Variants of a helical minibinder against FlaF

The target is the flagellar protein FlaF from Rhodospirillales, possibly a single domain of it.

Target sequence: MSQPIQIESLKIGEQDAFGLVEAAITLDQSRGDKARLAAALEQNLQLWVAIRTLVSDATSGLPDAVKTNLTRLSDFVADTTLKKGVEISDNTITTLVNVNLQISEGLLESANRT

Starting binder, 74 residues: SEEERRRRRRLRLRVLRIMERFARRLGPDERRRFLAALAELRANIDEDDDIFSNRVLRVMRAFLAAMFGPERAQ

Modelled complex:
Amino acid sequence: MSQPIQIESLKIGEQDAFGLVEAAITLDQSRGDKARLAAALEQNLQLWVAIRTLVSDATSGLPDAVKTNLTRLSDFVADTTLKKGVEISDNTITTLVNVNLQISEGLLESANRT
Amino acid sequence: SEEERRRRRRLRLRVLRIMERFARRLGPDERRRFLAALAELRANIDEDDDIFSNRVLRVMRAFLAAMFGPERAQ
């Protein structure tokens, strides 16, 4: 009767992991272009705000250590984006890219175990 | 520069490795198509940024459509 392949089959990690990869690519491609960097930072911040909201949900099912780490990282992303914006260094862009890819890999490993 | 090109190539290879892990979520036919799309991205690993990102987005949208339906992939 109802189709179980829609939103109810969504695993917390898969959509977020793709979002993290997309944001990482966009950040990397924004180097040397402040307009593109502004858009990439906004996209990345929106994603990390969404992640923090999910982590704050008591029913998320994520391990406490993972929740703590994601909260800390979301604070780093928010601080970086809101305090410096497009004035961040090339090294900071690299750090944001690496954070996104590292967490995407971790979310996939966690999802595969369930 | 050559250094920038090498950094970009390493990033793209890492992205492809991450995307390959999603294949385990798909049924056999979707998995085969998804892995074939990734192989095409790999074969064209040095293409321009705009082309690469558009190809990745198309692959990601196809994955989301296979998992959640076409409206979710938008």
């Amino acid at each position: 009767m109802s189709q179980p392949i829609q939103i109810e089959s969504l695993k917390i990690g898969e959509q977020d992991a793709f979002g993290l990869v997309e944001a990482a690519i966009t950040l990397d491609q924004s180097r040397g272009d402040k307009a593109r960097l502004a858009a990439a930072l906004e996209q990345n911040l929106q994603l990390w705000v969404a992640i923090r909201t999910l982590v704050s949900d008591a029913t998320s099912g994520l391990p406490d250590a993972v929740k703590t780490n994601l909260t800390r990282l979301s604070d780093f992303v928010a601080d970086t984006t809101l305090k410096k914006g497009v004035e961040i260094s090339d090294n900071t862009i690299t750090t944001l890219v690496n954070v996104n890819l590292q967490i995407s890999e971790g979310l996939l490993e966690s999802a595969n175990r369930t | 520069s050559e250094e920038e090109r090498r950094r970009r190539r390493r990033l793209r290879l890492r992205v492809l490795r991450i995307m390959e892990r999603f294949a385990r979520r798909l049924g056999p036919d979707e998995r085969r198509r998804f892995l074939a799309a990734l192989a095409e991205l790999r074969a064209n690993i040095d293409e321009d940024d705009d082309i690469f990102s558009n190809r990745v987005l198309r692959v990601m949208r196809a994955f989301l459509a296979a998992m959640f339906g076409p409206e979710r992939a938008q």

The site is mostly helical. FlaF presents a hydrophobic strip made of A17, F18, V21, I25, L101 and L108, bordered by the acidic E14, E22, D28, E105 and E109. The binder lays its first and third helices against this surface. All structures and binding changes described here are computed, not measured. Each variant is made from, and compared with, the best design so far, called the reference.

1. R25L replaces a helix 1 arginine that forms a salt bridge with FlaF E14 and hydrogen-bonds to FlaF's N112 and A111 backbone. This change is expected to weaken binding. The model no longer places the binder with confidence, plausibly because leucine can make none of those polar contacts.

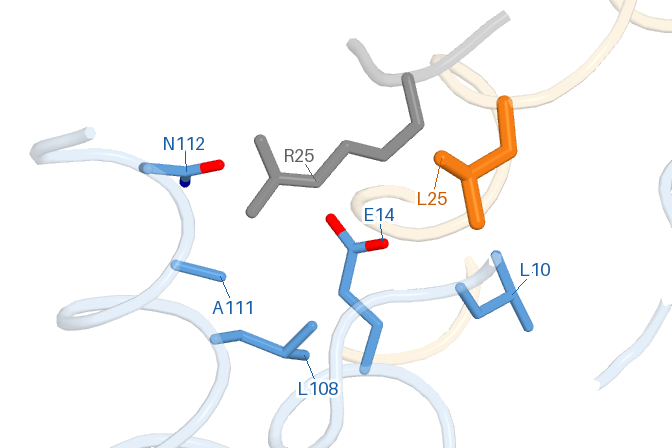
R25L near FlaF E14, A111 and N112, with the old side chain gray, the new one orange and target residues blue. The close-ups each come from a single predicted structure, whose polar contacts are dashed; the discussion ignores those that don't recur across predictions.

2. R25K shortens the same arginine, while E71F changes a loop residue with no steady target contact. Per the model, the pair probably impairs recognition. No reliable binding mode emerges. Lysine keeps the charge but may not reproduce arginine's hydrogen bonds, although the new phenylalanine could also be responsible.

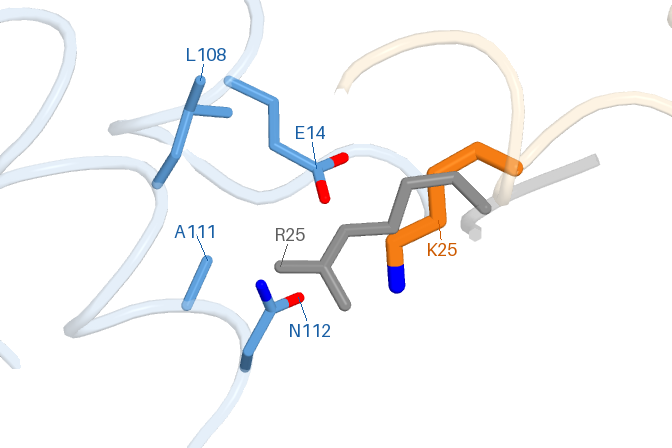
R25K beside FlaF E14, L108, A111 and N112.

3. F22N, R25Y and F63V change that arginine and two phenylalanines: binder F22 lies against FlaF E14, A17, F18 and L108, and binder F63 against FlaF F18. The variant shows reduced predicted binding. Its placement is uncertain, and lost hydrophobic cover around FlaF F18 is a reasonable suspect, but the three effects cannot be separated.

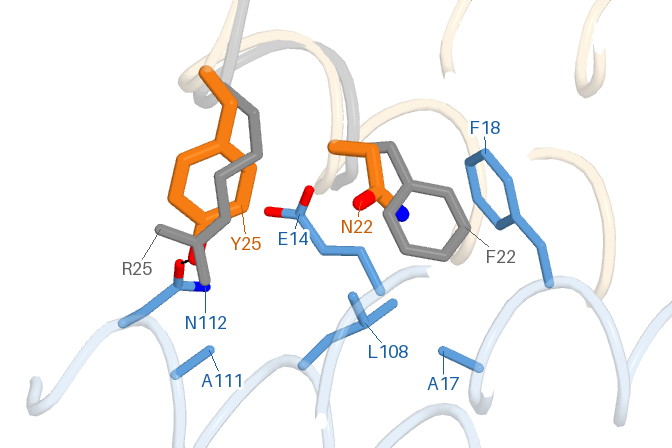
R25Y and F22N among FlaF E14, A17, F18, L108, A111 and N112.

4. M60H replaces a helix 3 methionine resting on FlaF F18. Binding is predicted to tighten, and this becomes the reference. Histidine keeps that contact and hydrogen-bonds to FlaF E22, so it probably benefits from reaching both the strip and its edge. Elsewhere, binder R7 gains a salt bridge with FlaF D28, and binder M19 meets FlaF F18.

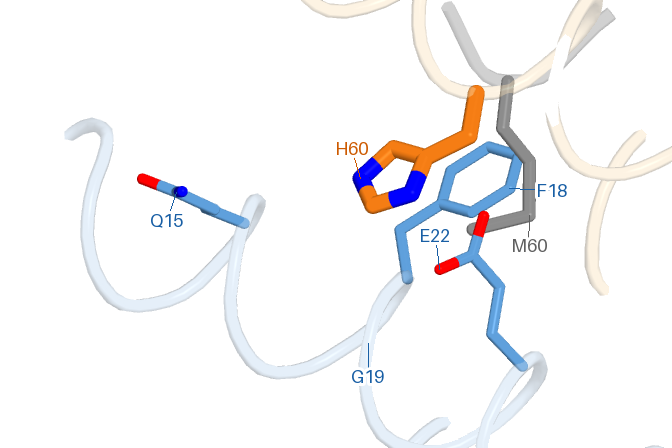
M60H with FlaF Q15, F18, G19 and E22.

5. F22M exchanges the ring lying on FlaF A17, F18 and L108 for a flexible chain. The model suggests that recognition is essentially unchanged, and the reference stays. Methionine touches the same residues, so an aromatic ring seems unnecessary here.

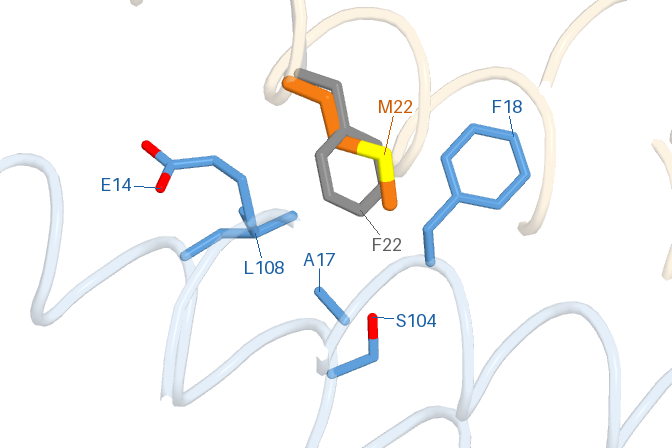
F22M facing FlaF A17, F18 and L108.

6. V59W and M67W enlarge two helix 3 residues, the first just grazing FlaF F18 and the second FlaF K11 and E14. The variant shows reduced binding in the model. Yet binder W59 packs against FlaF F18, and binder W67 hydrogen-bonds to FlaF E14. These added contacts do not explain the loss.

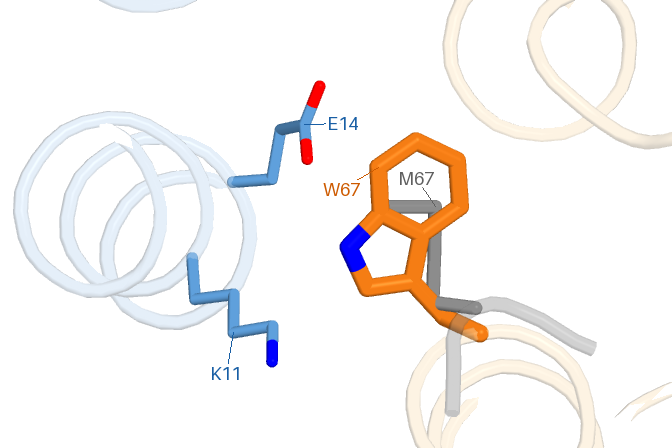
M67W next to FlaF K11 and E14.

7. M67R alone changes that same loosely engaged methionine. It is expected to strengthen binding and joins the reference. The arginine lies against FlaF E14 and forms a salt bridge with it, so charge complementarity is the likely benefit.

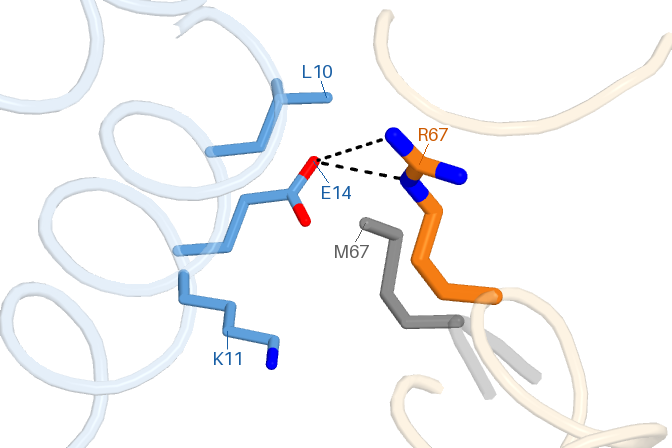
M67R with FlaF L10, K11 and E14.

8. R7Y, F22M and H60L come together. Binder R7 pairs with FlaF D28 but sits near the like-charged FlaF R31, binder F22 covers the strip, and binder H60 contacts FlaF F18 and E22. Per the model, the combination probably enhances recognition, and all three changes are carried forward. The tyrosine hydrogen-bonds to FlaF R31 and touches FlaF T94, while the leucine meets FlaF F18, V21 and E22. Since F22M was neutral earlier, relief of repulsion or fuller packing may account for the gain, though neither is isolated. The histidine's hydrogen bond appears dispensable.

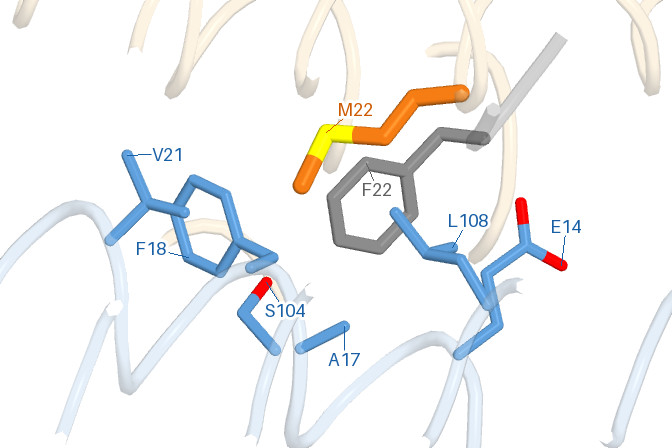
F22M surrounded by FlaF A17, F18, V21 and L108.

9. R25S trims the arginine that still bridges to FlaF E14 and bonds to the FlaF A111 backbone. The variant shows about the same predicted binding, so the reference keeps arginine. Serine hydrogen-bonds to FlaF E14, which leucine could not do. That may suffice, especially now that binder R67 also pairs with this glutamate.

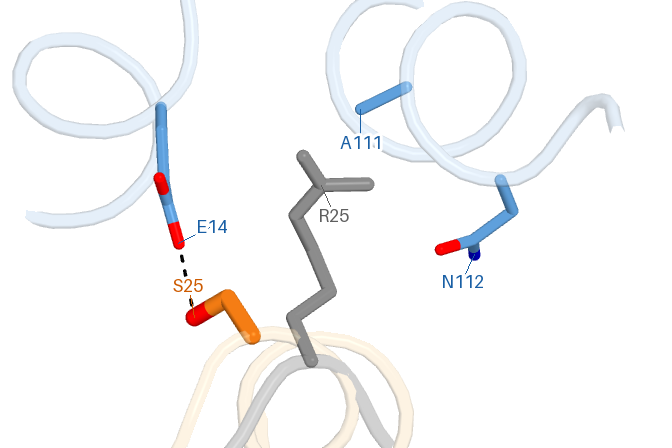
R25S near FlaF E14, A111 and N112.

10. M22I, L64Y and R67H alter the methionine on the strip, a leucine on FlaF F18 and an arginine paired with FlaF E14. Together they are expected to weaken binding. Isoleucine keeps methionine's neighbors and tyrosine adds FlaF Q15, but histidine hardly reaches FlaF E14. The lost salt bridge is a plausible cause, though it is not tested alone here.

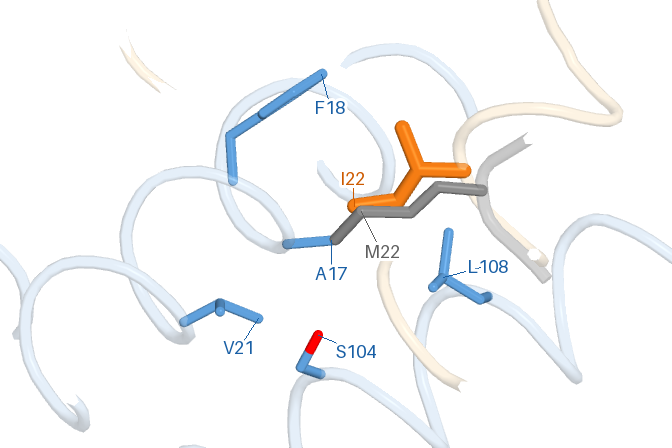
M22I against FlaF A17, F18, V21 and L108.

11. L60I swaps the leucine on FlaF F18, V21 and E22 for its isomer. By the model's estimate, this probably impairs recognition. The contacts are the same and offer no explanation, though a β-branched side chain may sit less comfortably in the helix.

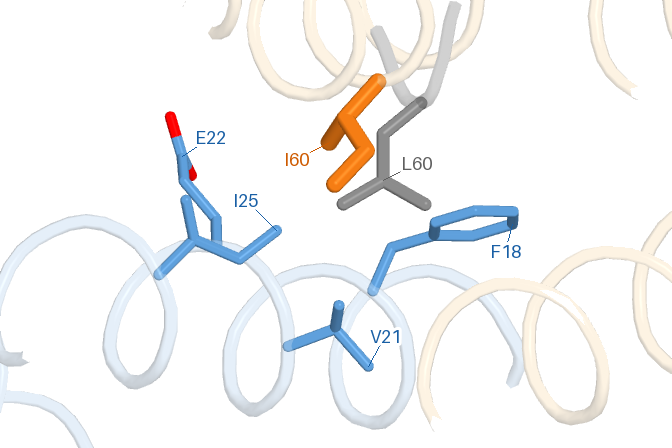
L60I with FlaF F18, V21, E22 and I25.

12. R67E reverses the charge of a residue salt-bridged to FlaF E14. The variant shows reduced computed binding. The new glutamate makes no lasting target contact and is presumably repelled by FlaF E14, consistent with the gain from M67R.

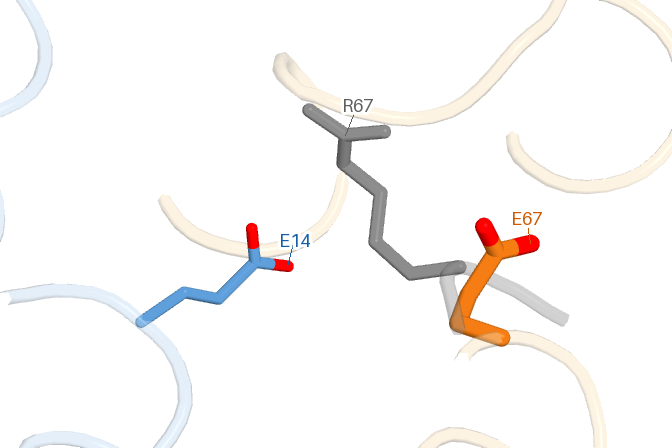
R67E opposite FlaF E14.

13. D50Q, F63E and R67K all lie in helix 3. Binder D50 hydrogen-bonds to FlaF Q29 and pairs with FlaF R36, binder F63 now has no steady contact, and binder R67 pairs with FlaF E14. Binding is predicted to become far weaker. Glutamine keeps the hydrogen bond, but both salt bridges go, with lysine resting on FlaF L10 instead. The glutamate also brings a negative charge near FlaF F18, so all three may contribute.

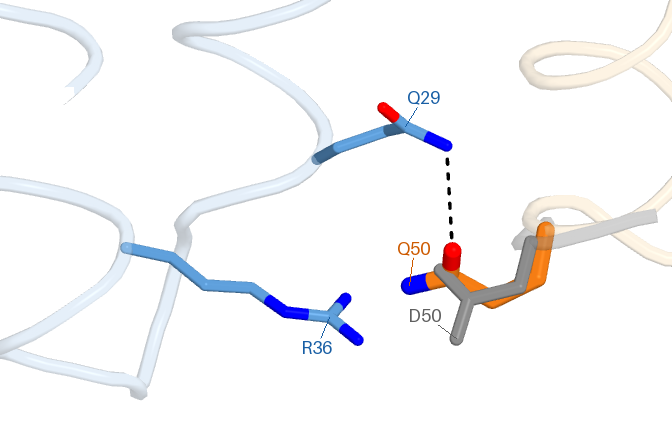
D50Q beside FlaF Q29 and R36.

14. D49N neutralizes an aspartate close to FlaF D28, and F63I replaces the disengaged phenylalanine. Per the model, the pair probably enhances recognition, and it becomes the reference. The asparagine only brushes FlaF D28 and Q29, while the isoleucine packs against FlaF F18. Less repulsion, renewed packing or both could be responsible.

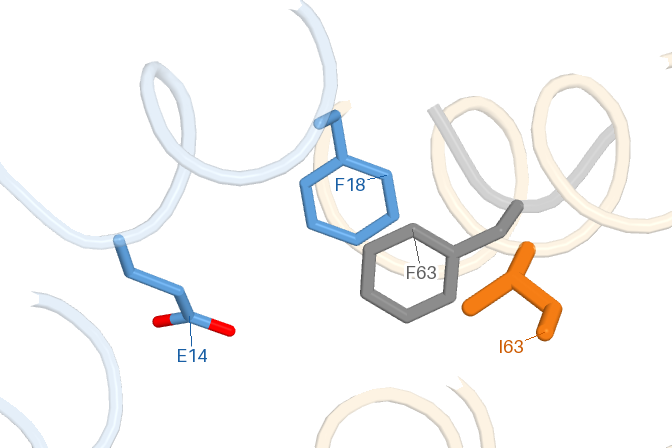
F63I near FlaF E14 and F18.

15. M22K replaces the methionine on FlaF A17, F18 and L108. The variant shows greatly reduced predicted binding. The model cannot settle on a complex, probably because burying a charge among these nonpolar residues is costly.

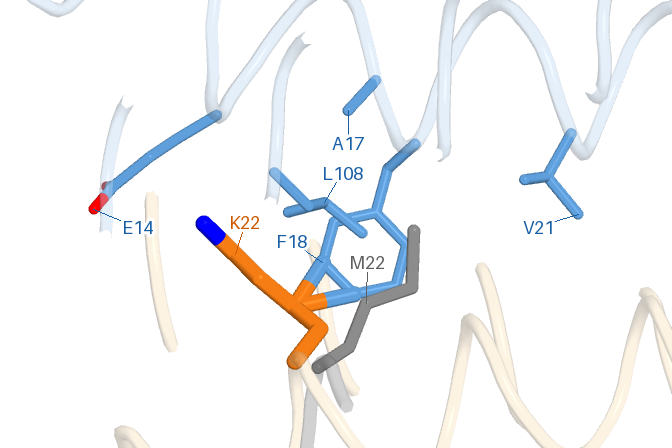
M22K among FlaF A17, F18, V21 and L108.

16. D50G, R61P and F68Y again change helix 3. Binder D50 engages FlaF Q29 and R36, binder R61 bonds to FlaF S2 and pairs with FlaF E22, and binder F68 lies on FlaF E14, Q15 and F18. These changes are expected to make binding much weaker. There is no trustworthy complex to inspect. Glycine and proline remove charged partners and may destabilize the helix, and the tyrosine's share is unknown.

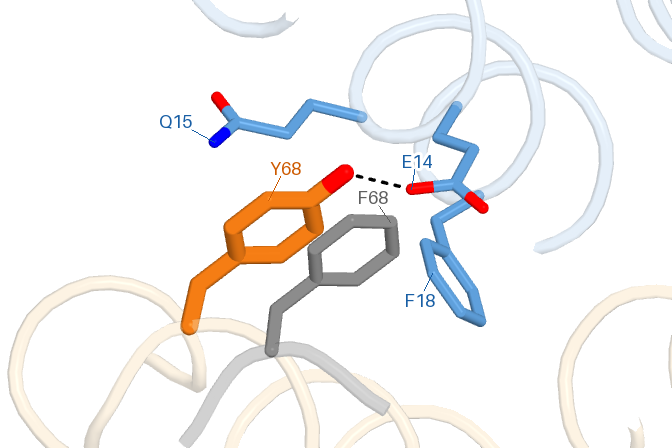
F68Y with FlaF E14, Q15 and F18.

The best design overall is variant 14, predicted to bind far better than the start and modelled with a confident interface. Relative to the start, it carries R7Y, F22M, D49N, M60L, F63I and M67R.

Final binder: SEEERRYRRRLRLRVLRIMERMARRLGPDERRRFLAALAELRANIDEDNDIFSNRVLRVLRAILAARFGPERAQ

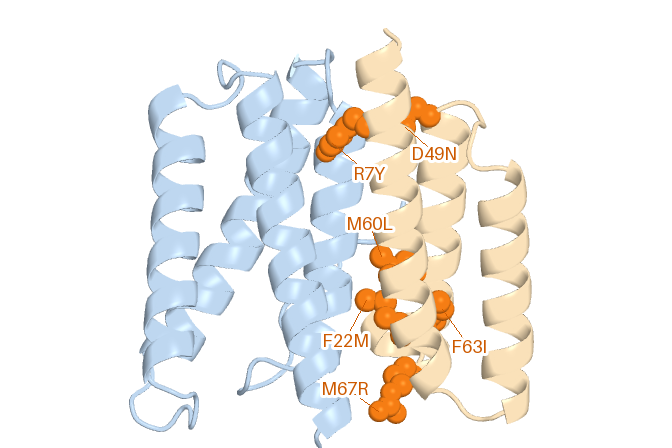
The final complex, with FlaF pale blue, the binder pale orange and side chains that differ from the start shown as orange spheres.

The predictions favor a binder with a nonpolar center and a charge-matched rim. Binder position 22 suits methionine or phenylalanine, and position 60 prefers leucine to isoleucine. Binder I63, L64 and F68 help enclose FlaF F18, while binder V15, I18, V56 and L57, never varied here, cover more of the strip.

At the rim, the model favors arginine at binder position 67 and a hydrogen-bonding residue, arginine or serine, at 25, both facing FlaF E14. Binder R14, R21 and R61 pair with FlaF E105, E109 and E22 respectively, and binder D50 with FlaF R36. Uncharged residues at binder positions 7 and 49 avoid like-charge neighbors, although their support comes only from combined changes. The predictions argue against lysine at binder position 22, leucine at 25, glutamate at 67 and paired tryptophans at 59 and 67, and, less directly, against helix-breaking residues in helix 3.